# Antibody Fv design against a Lachnospiraceae cation-transporting ATPase

The target is a cation-transporting ATPase from Lachnospiraceae, possibly a single domain of it: MYEYQVGIEGMMCGMCETHIADTIRKAVPDAKKVKASRRKNLATFRTEQKMDEAALRQSIANIGYTMTNVVEKQV

The starting Fv, numbered sequentially along each chain: VH: QVQLQQSGAELVKPGASVKISCKASGVTFRTARLNWVKQRPGKGLEWIGQITLDNGYTNYNGKFKGKATLTADKSSSTAYMQLSSLSSEDSAVYFCARMVILSGSRLRIYWGQGTSVTVSS VL: DIQMTQTTSSLSASLGDRVTISCRASQDVDDDVNWYQQKPDGTVKLLIYYADNLASGVPSRFSGSGSGTDYSLTISNLEQEDIATYFCQQFYYFSFTFGGGTKLEIK

Backbone model:
Amino acid sequence: MYEYQVGIEGMMCGMCETHIADTIRKAVPDAKKVKASRRKNLATFRTEQKMDEAALRQSIANIGYTMTNVVEKQV
Amino acid sequence: QVQLQQSGAELVKPGASVKISCKASGVTFRTARLNWVKQRPGKGLEWIGQITLDNGYTNYNGKFKGKATLTADKSSSTAYMQLSSLSSEDSAVYFCARMVILSGSRLRIYWGQGTSVTVSS
Amino acid sequence: DIQMTQTTSSLSASLGDRVTISCRASQDVDDDVNWYQQKPDGTVKLLIYYADNLASGVPSRFSGSGSGTDYSLTISNLEQEDIATYFCQQFYYFSFTFGGGTKLEIK
């Protein structure tokens, strides 16, 4: 089980958090406990397998946000 | 400092198209979300849509789909708006504006000077 | 679609007065409300962001308040330079909606 903390820039609005969370669920199909916070500029989720970081970065960029640093922990 | 410089006033005939520009200067930006806003004489502000310069992602007010087309040239930091099938209803001042979130959840908004479009027969 | 309503389209006040301009959202916008000043020359400037935060370089006689659906802009100690039209704006839904504006005149 992996835990991810992903930096996200551009979440200005309340619905931006939902937009990011939905995009993560689509781009990372095994993602669970998906949360996005505009106040923290951060999204968090858990997976069974290592995620494809490049694929997620592209999916986030495709909807107008910027993915920054990624922290991965095995739990 | 950031400055948004818009192209000059346009006088156009009904049925034509016009393309106006908004160039960001003074700061190199890799990702920027530029908004376009319409203001008819004596009227309020009406949001047209936005474009992300880095990747061309657009989001439109449904009222302006088919009327406005937003494009960008990342290498010149310039956004464009094309208005098609012009009518007297399209006579307005058009603004570009950039919304930026700074550290600590502070918000800055930079406005261009406006571009007047006059549609006359 | 979110609508932003400023029921007062024009307001006349005296120098030194305290004025309040109201704005109502058709549904909860979670403080995602900005206030703008448009001077007679057409120049637009941010005054207040996220309902109650004073923008950089804006005099402290400007303030914002409200939550949910009801928001207001207050100008204390009114000055001649405050002659302008004032707009509220929501950005909760990744789209923007502006209020109809309130034109402030000094009598």
């Amino acid at each position: 089980m992996y835990e991810y903390q992903v930096g996200i820039e551009g979440m200005m609005c309340g619905m931006c958090e939902t937009h990011i969370a939905d995009t993560i669920r689509k781009a990372v199909p095994d993602a669970k406990k998906v949360k996005a916070s505009r106040r923290k500029n951060l999204a968090t989720f858990r997976t069974e397998q290592k995620m494809d970081e490049a694929a997620l970065r592209q999916s986030i960029a495709n909807i107008g946000y910027t993915m920054t640093n990624v922290v991965e922990k095995q739990v | 400092q950031v400055q948004l410089q818009q192209s000059g006033a346009e006088l156009v005939k009904p049925g034509a198209s016009v393309k106006i520009s908004c160039k960001a200067s003074g700061v190199t930006f890799r990702t920027a979300r530029l908004n376009w806003v319409k203001q008819r004489p004596g009227k309020g502000l009406e949001w047209i849509g936005q474009i992300t310069l880095d990747n061309g992602y657009t989001n439109y007010n449904g009222k302006f789909k088919g009327k406005a087309t937003l494009t960008a040239d990342k290498s010149s930091s310039t956004a464009y708006m094309q208005l098609s099938s012009l009518s007297s209803e399209d006579s307005a001042v058009y603004f570009c504006a950039r919304m930026v979130i700074l550290s600590g959840s502070r918000l800055r908004i930079y406005w261009g000077q406006g571009t007047s479009v006059t549609v006359s027969s | 679609d979110i609508q932003m309503t400023q029921t007062t389209s024009s307001l006349s006040a005296s120098l030194g007065d305290r004025v309040t301009i109201s704005c109502r959202a058709s549904q909860d916008v979670d403080d995602d409300v900005n206030w703008y000043q448009q001077k007679p020359d057409g120049t637009v400037k941010l005054l207040i962001y996220y309902a109650d935060n004073l923008a950089s370089g804006v005099p402290s006689r400007f303030s914002g308040s409200g939550s949910g659906t009801d928001y207001s802009l207050t100008i204390s100690n009114l000055e001649q330079e405050d002659i302008a039209t004032y707009f509220c704006q929501q950005f909760y839904y990744f789209s923007f909606t502006f209020g109809g504006g309130t034109k402030l005149e000094i009598k």

All structures and binding outcomes here are computed predictions, not measurements.

## The heavy-chain loops

The first mutant, heavy-chain Y57T with I101F, is predicted to impair binding. In the starting design, Y57 of CDR-H2 rests against target I63, and I101 of CDR-H3 against target M12. The mutant cannot be placed reliably on the target, and either mutation could be responsible.

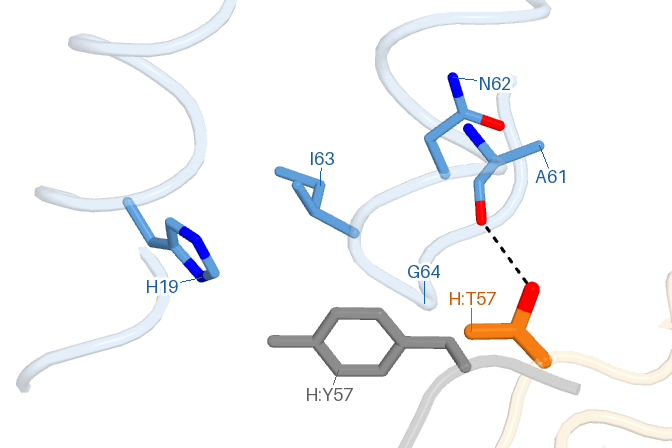
Heavy-chain Y57T near target N62, I63 and G64, with the old side chain gray, the new one orange and target residues blue. Each close-up shows one of several predicted models, with close polar atoms joined by dashes; the text follows the consensus of the predictions, so the two can differ.

Heavy-chain Y57N alone also comes out behind in the prediction, again with an uncertain pose. Asparagine, like threonine, is small and polar, which suggests that the broad tyrosine ring is useful for covering hydrophobic target I63. The starting sequence remains the working design.

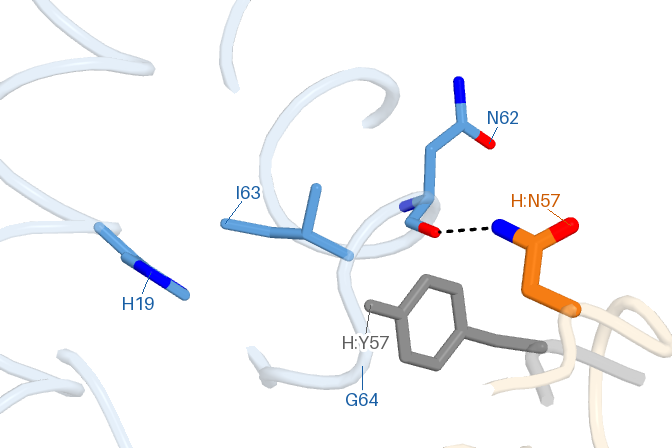
Heavy-chain Y57N near target N62, I63 and G64.

Heavy-chain S105F is predicted to improve binding and becomes the working design. The CDR-H3 serine only grazes target R39, whereas phenylalanine lies against both R38 and R39. Arginine offers an aliphatic stem and a flat, charged head, both good partners for an aromatic ring, which may explain the gain. Elsewhere, heavy-chain R30 acquires a salt bridge to target E9.

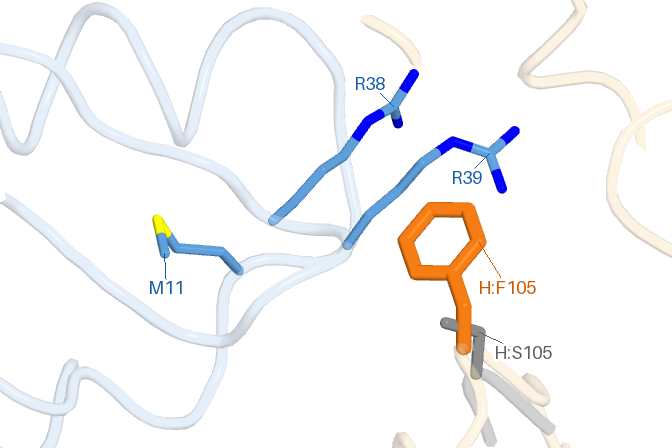
Heavy-chain S105F beside target R38 and R39.

Heavy-chain T31S with I101L is superior by the score, and both mutations are carried forward. In CDR-H1, T31 sits against target E9 and G10, while S31 hydrogen-bonds to E9 and T66. Position 101 keeps its contact with target M12. The new hydrogen bonds are a plausible cause, but a better fit of leucine cannot be excluded.

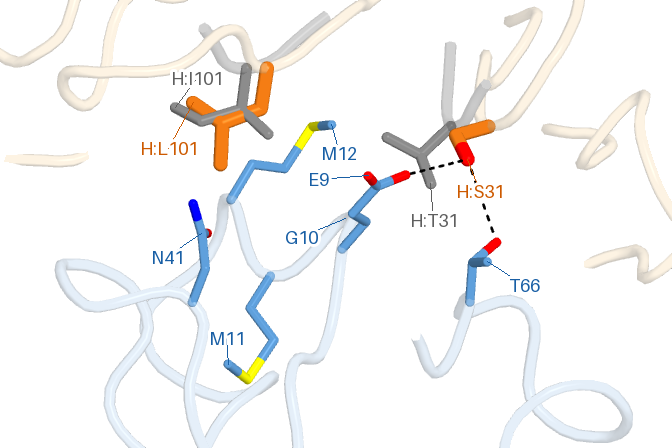
Heavy-chain T31S and I101L with target E9, G10, M12 and T66.

## CDR-H3 and the light-chain loops

Combining heavy-chain F105L and L107I with light-chain F94R is predicted to impair binding severely. In the working design, F105 meets target R38 and R39, L107 meets M12, and F94 of CDR-L3 meets C13 and H19. No dependable pose emerges. Putting a charge in place of the F94 ring is the most drastic change chemically, but its effect is not isolated.

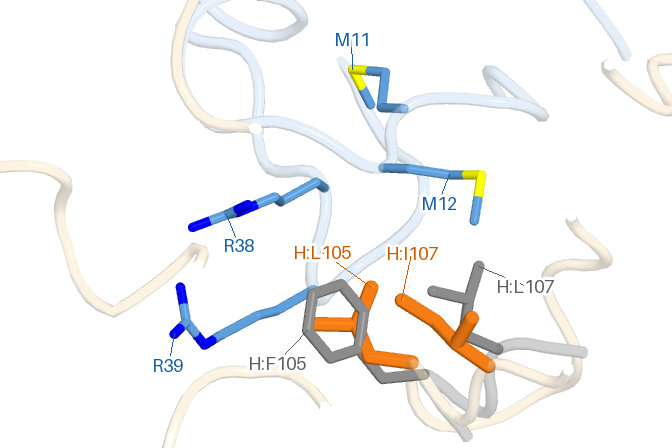
Heavy-chain F105L and L107I near target M12, R38 and R39.

Light-chain V29I leaves predicted binding essentially unchanged and is not retained. Neither side chain at this CDR-L1 position makes lasting contact with the target, so the extra carbon probably has little to contribute.

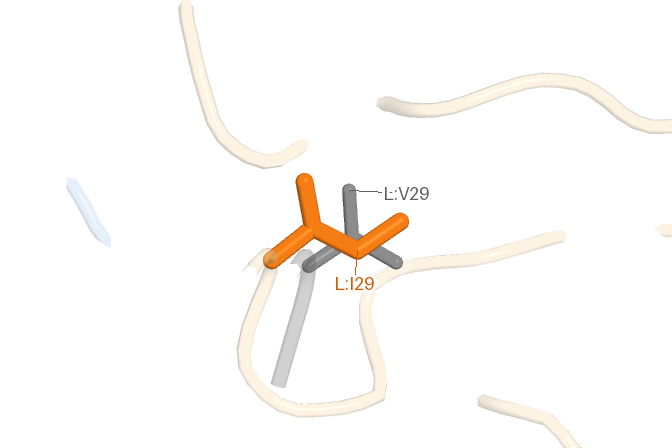
Light-chain V29I, with no target residue close enough to be drawn.

## Contacts with the target backbone

Heavy-chain R33Q is inferior by the score. R33 of CDR-H1 hydrogen-bonds to the backbone of target G64, while the shorter, neutral glutamine only brushes G10, M12 and G64. Heavy-chain T52 picks up a hydrogen bond to the G64 backbone and L101 reaches target R38, but light-chain Y92 loses its backbone hydrogen bond with target M15. The reach and charge of arginine appear hard to replace.

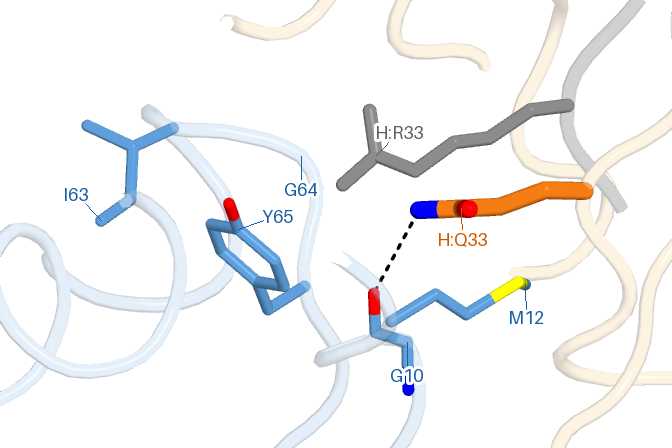
Heavy-chain R33Q among target G10, M12 and G64.

Heavy-chain Y57I with light-chain D32P comes out far behind in the prediction, with no trustworthy binding mode. Y57 normally covers target N62, I63 and G64, and D32 of CDR-L1 both hydrogen-bonds to the G14 backbone and forms a salt bridge with R38. Proline can make neither of the aspartate's interactions and may distort the loop, although the loss of the tyrosine could also contribute.

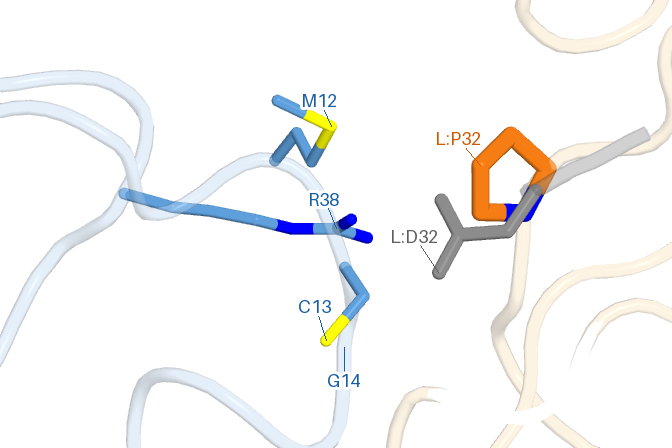
Light-chain D32P, laid onto the working design's pose, near target G14 and R38.

## Around target M12

Heavy-chain L101E is predicted to impair binding greatly. Leucine contacts target M12, and with glutamate the complex is no longer modelled with confidence. Burying a carboxylate against methionine is probably costly, even with target R38 nearby.

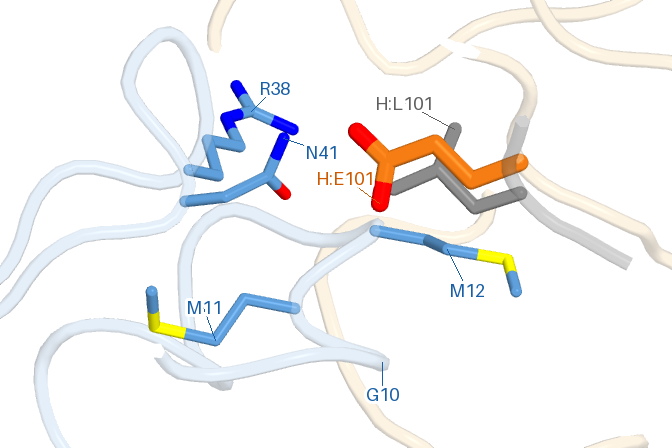
Heavy-chain L101E near target M11, M12 and R38.

By the score, heavy-chain L107S is also far inferior, and its pose is unresolved. Serine is small and polar where leucine offers target M12 a greasy surface. These two single mutants suggest that M12 needs hydrophobic enclosure by CDR-H3.

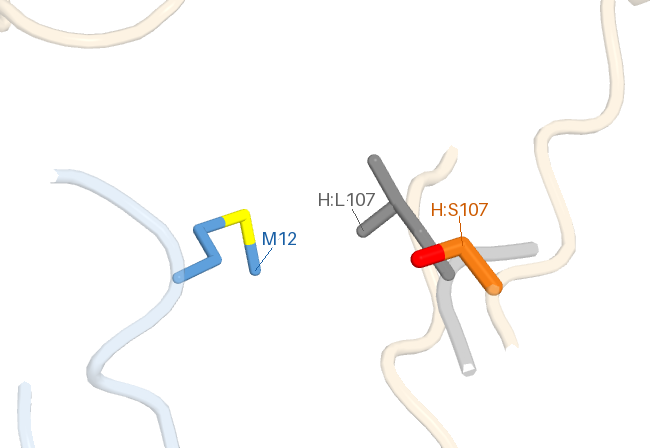
Heavy-chain L107S, laid onto the working design's pose, beside target M12.

## CDR-L3 and the target arginines

Heavy-chain L101F with light-chain Y92K and F94Q falls far behind in the prediction. The original residues contact the target at M12 (L101), G14 and M15 (Y92), and C13 and H19 (F94), and Y92 also shares a backbone hydrogen bond with M15. The mutant finds no convincing pose. Exchanging the CDR-L3 rings for polar side chains may strip away useful packing, and phenylalanine may crowd M12, but these effects cannot be separated.

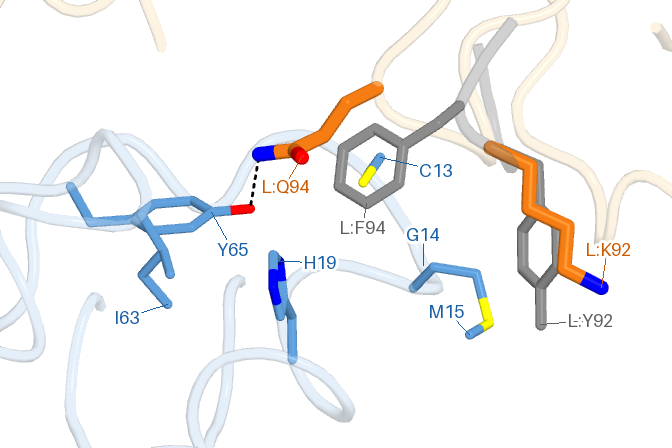
Light-chain Y92K and F94Q near target C13, G14, M15 and H19.

Heavy-chain R30T with F105S is predicted to impair binding sharply. R30, here only lightly touching target T66, gives way to a threonine without persistent contact. Position 105 retreats from covering target R38 and R39 to skimming R39. This reverses the earlier S105F mutation and is consistent with the ring's value, though R30T may add to the loss.

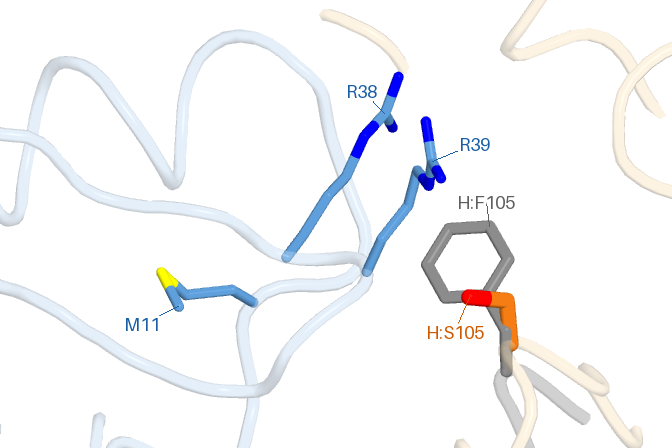
Heavy-chain F105S beside target R38 and R39.

Heavy-chain F105L with light-chain Y92L comes out behind in the prediction. L105 still contacts target R38 and R39, and L92 keeps both its packing and its backbone hydrogen bond with M15, but no longer covers G14. Light-chain D30 also loses its salt bridge to target R38. New contacts appear, from heavy-chain T52 to the target G64 backbone, between the backbones of heavy-chain G104 and target R39, and from light-chain F94 to target Y65, yet they seem not to compensate. Leucine apparently replaces at least one of these rings imperfectly.

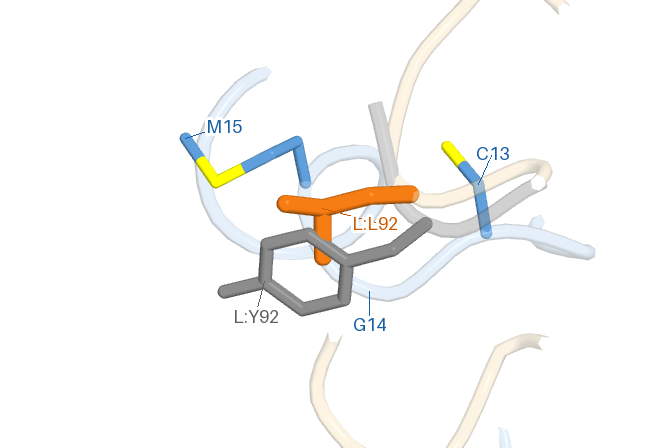
Light-chain Y92L beside target C13, G14 and M15.

Heavy-chain L101I and L107Q with light-chain Y93R are far inferior by the score. Both leucines border target M12 and Y93 borders M15, while the mutant has no reliable placement. Isoleucine at 101 supports a pose in the starting design, so polar glutamine beside M12 and charged arginine beside M15 are the likelier causes.

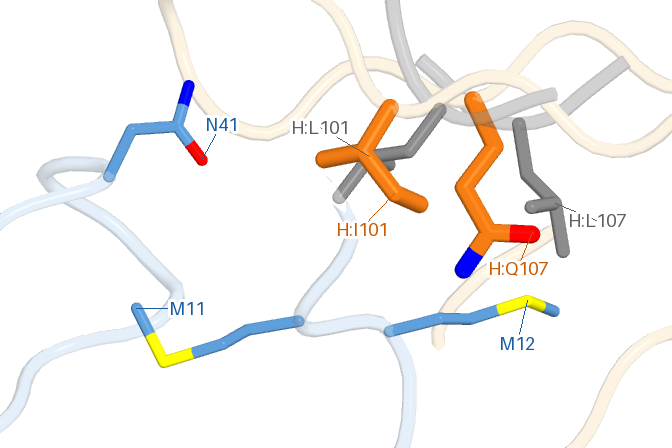
Heavy-chain L101I and L107Q near target M11 and M12.

Heavy-chain T52V and T58I with light-chain Y93S are predicted to improve binding, and all three enter the working design. In CDR-H2, position 52 touches target G64 only marginally with either residue, and position 58 makes no sustained contact. S93 has less contact with target M15 than the tyrosine it replaces. The contacts do not explain the gain, and no single mutation can be credited.

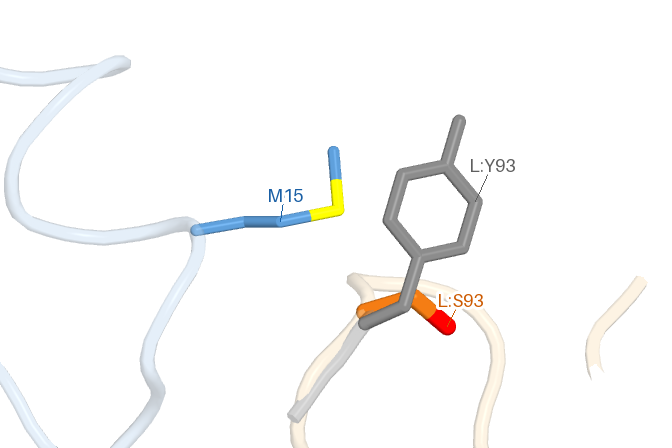
Light-chain Y93S beside target M15.

## What the target asks of a binder

This last mutant is the best overall, carrying heavy-chain T31S, T52V, T58I, I101L and S105F and light-chain Y93S. It comes out far ahead of the start in the prediction, with a moderately confident interface.

Its sequence is: VH: QVQLQQSGAELVKPGASVKISCKASGVTFRSARLNWVKQRPGKGLEWIGQIVLDNGYINYNGKFKGKATLTADKSSSTAYMQLSSLSSEDSAVYFCARMVLLSGFRLRIYWGQGTSVTVSS VL: DIQMTQTTSSLSASLGDRVTISCRASQDVDDDVNWYQQKPDGTVKLLIYYADNLASGVPSRFSGSGSGTDYSLTISNLEQEDIATYFCQQFYSFSFTFGGGTKLEIK

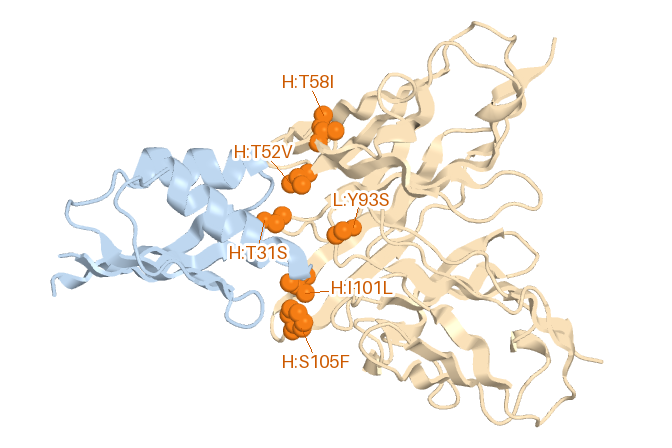
The final complex, with the target pale blue, the binder pale orange and side chains that differ from the start as orange spheres.

The predictions favor a hydrophobic enclosure for target M12, built from heavy-chain M99, L101 and L107 and light-chain F91. They also favor aromatic rings at heavy-chain 105 against target R38 and R39 and at heavy-chain 57 against I63. Light-chain Y92 and F94, which cover target C13 to C16 and H19, look worth keeping, though they are changed only in combination. Light-chain 93 needs no ring in the final design.

Around this core, the modelled interface uses heavy-chain R33 to reach the target G64 backbone, heavy-chain R30 and S31 to engage target E9 and T66, and acidic light-chain D30 and D32 to pair with target R38. The predictions argue against charged or polar residues at heavy-chain 101 and 107, against glutamine in place of heavy-chain R33, and against trading the rings at heavy-chain 57 and 105 for small polar side chains.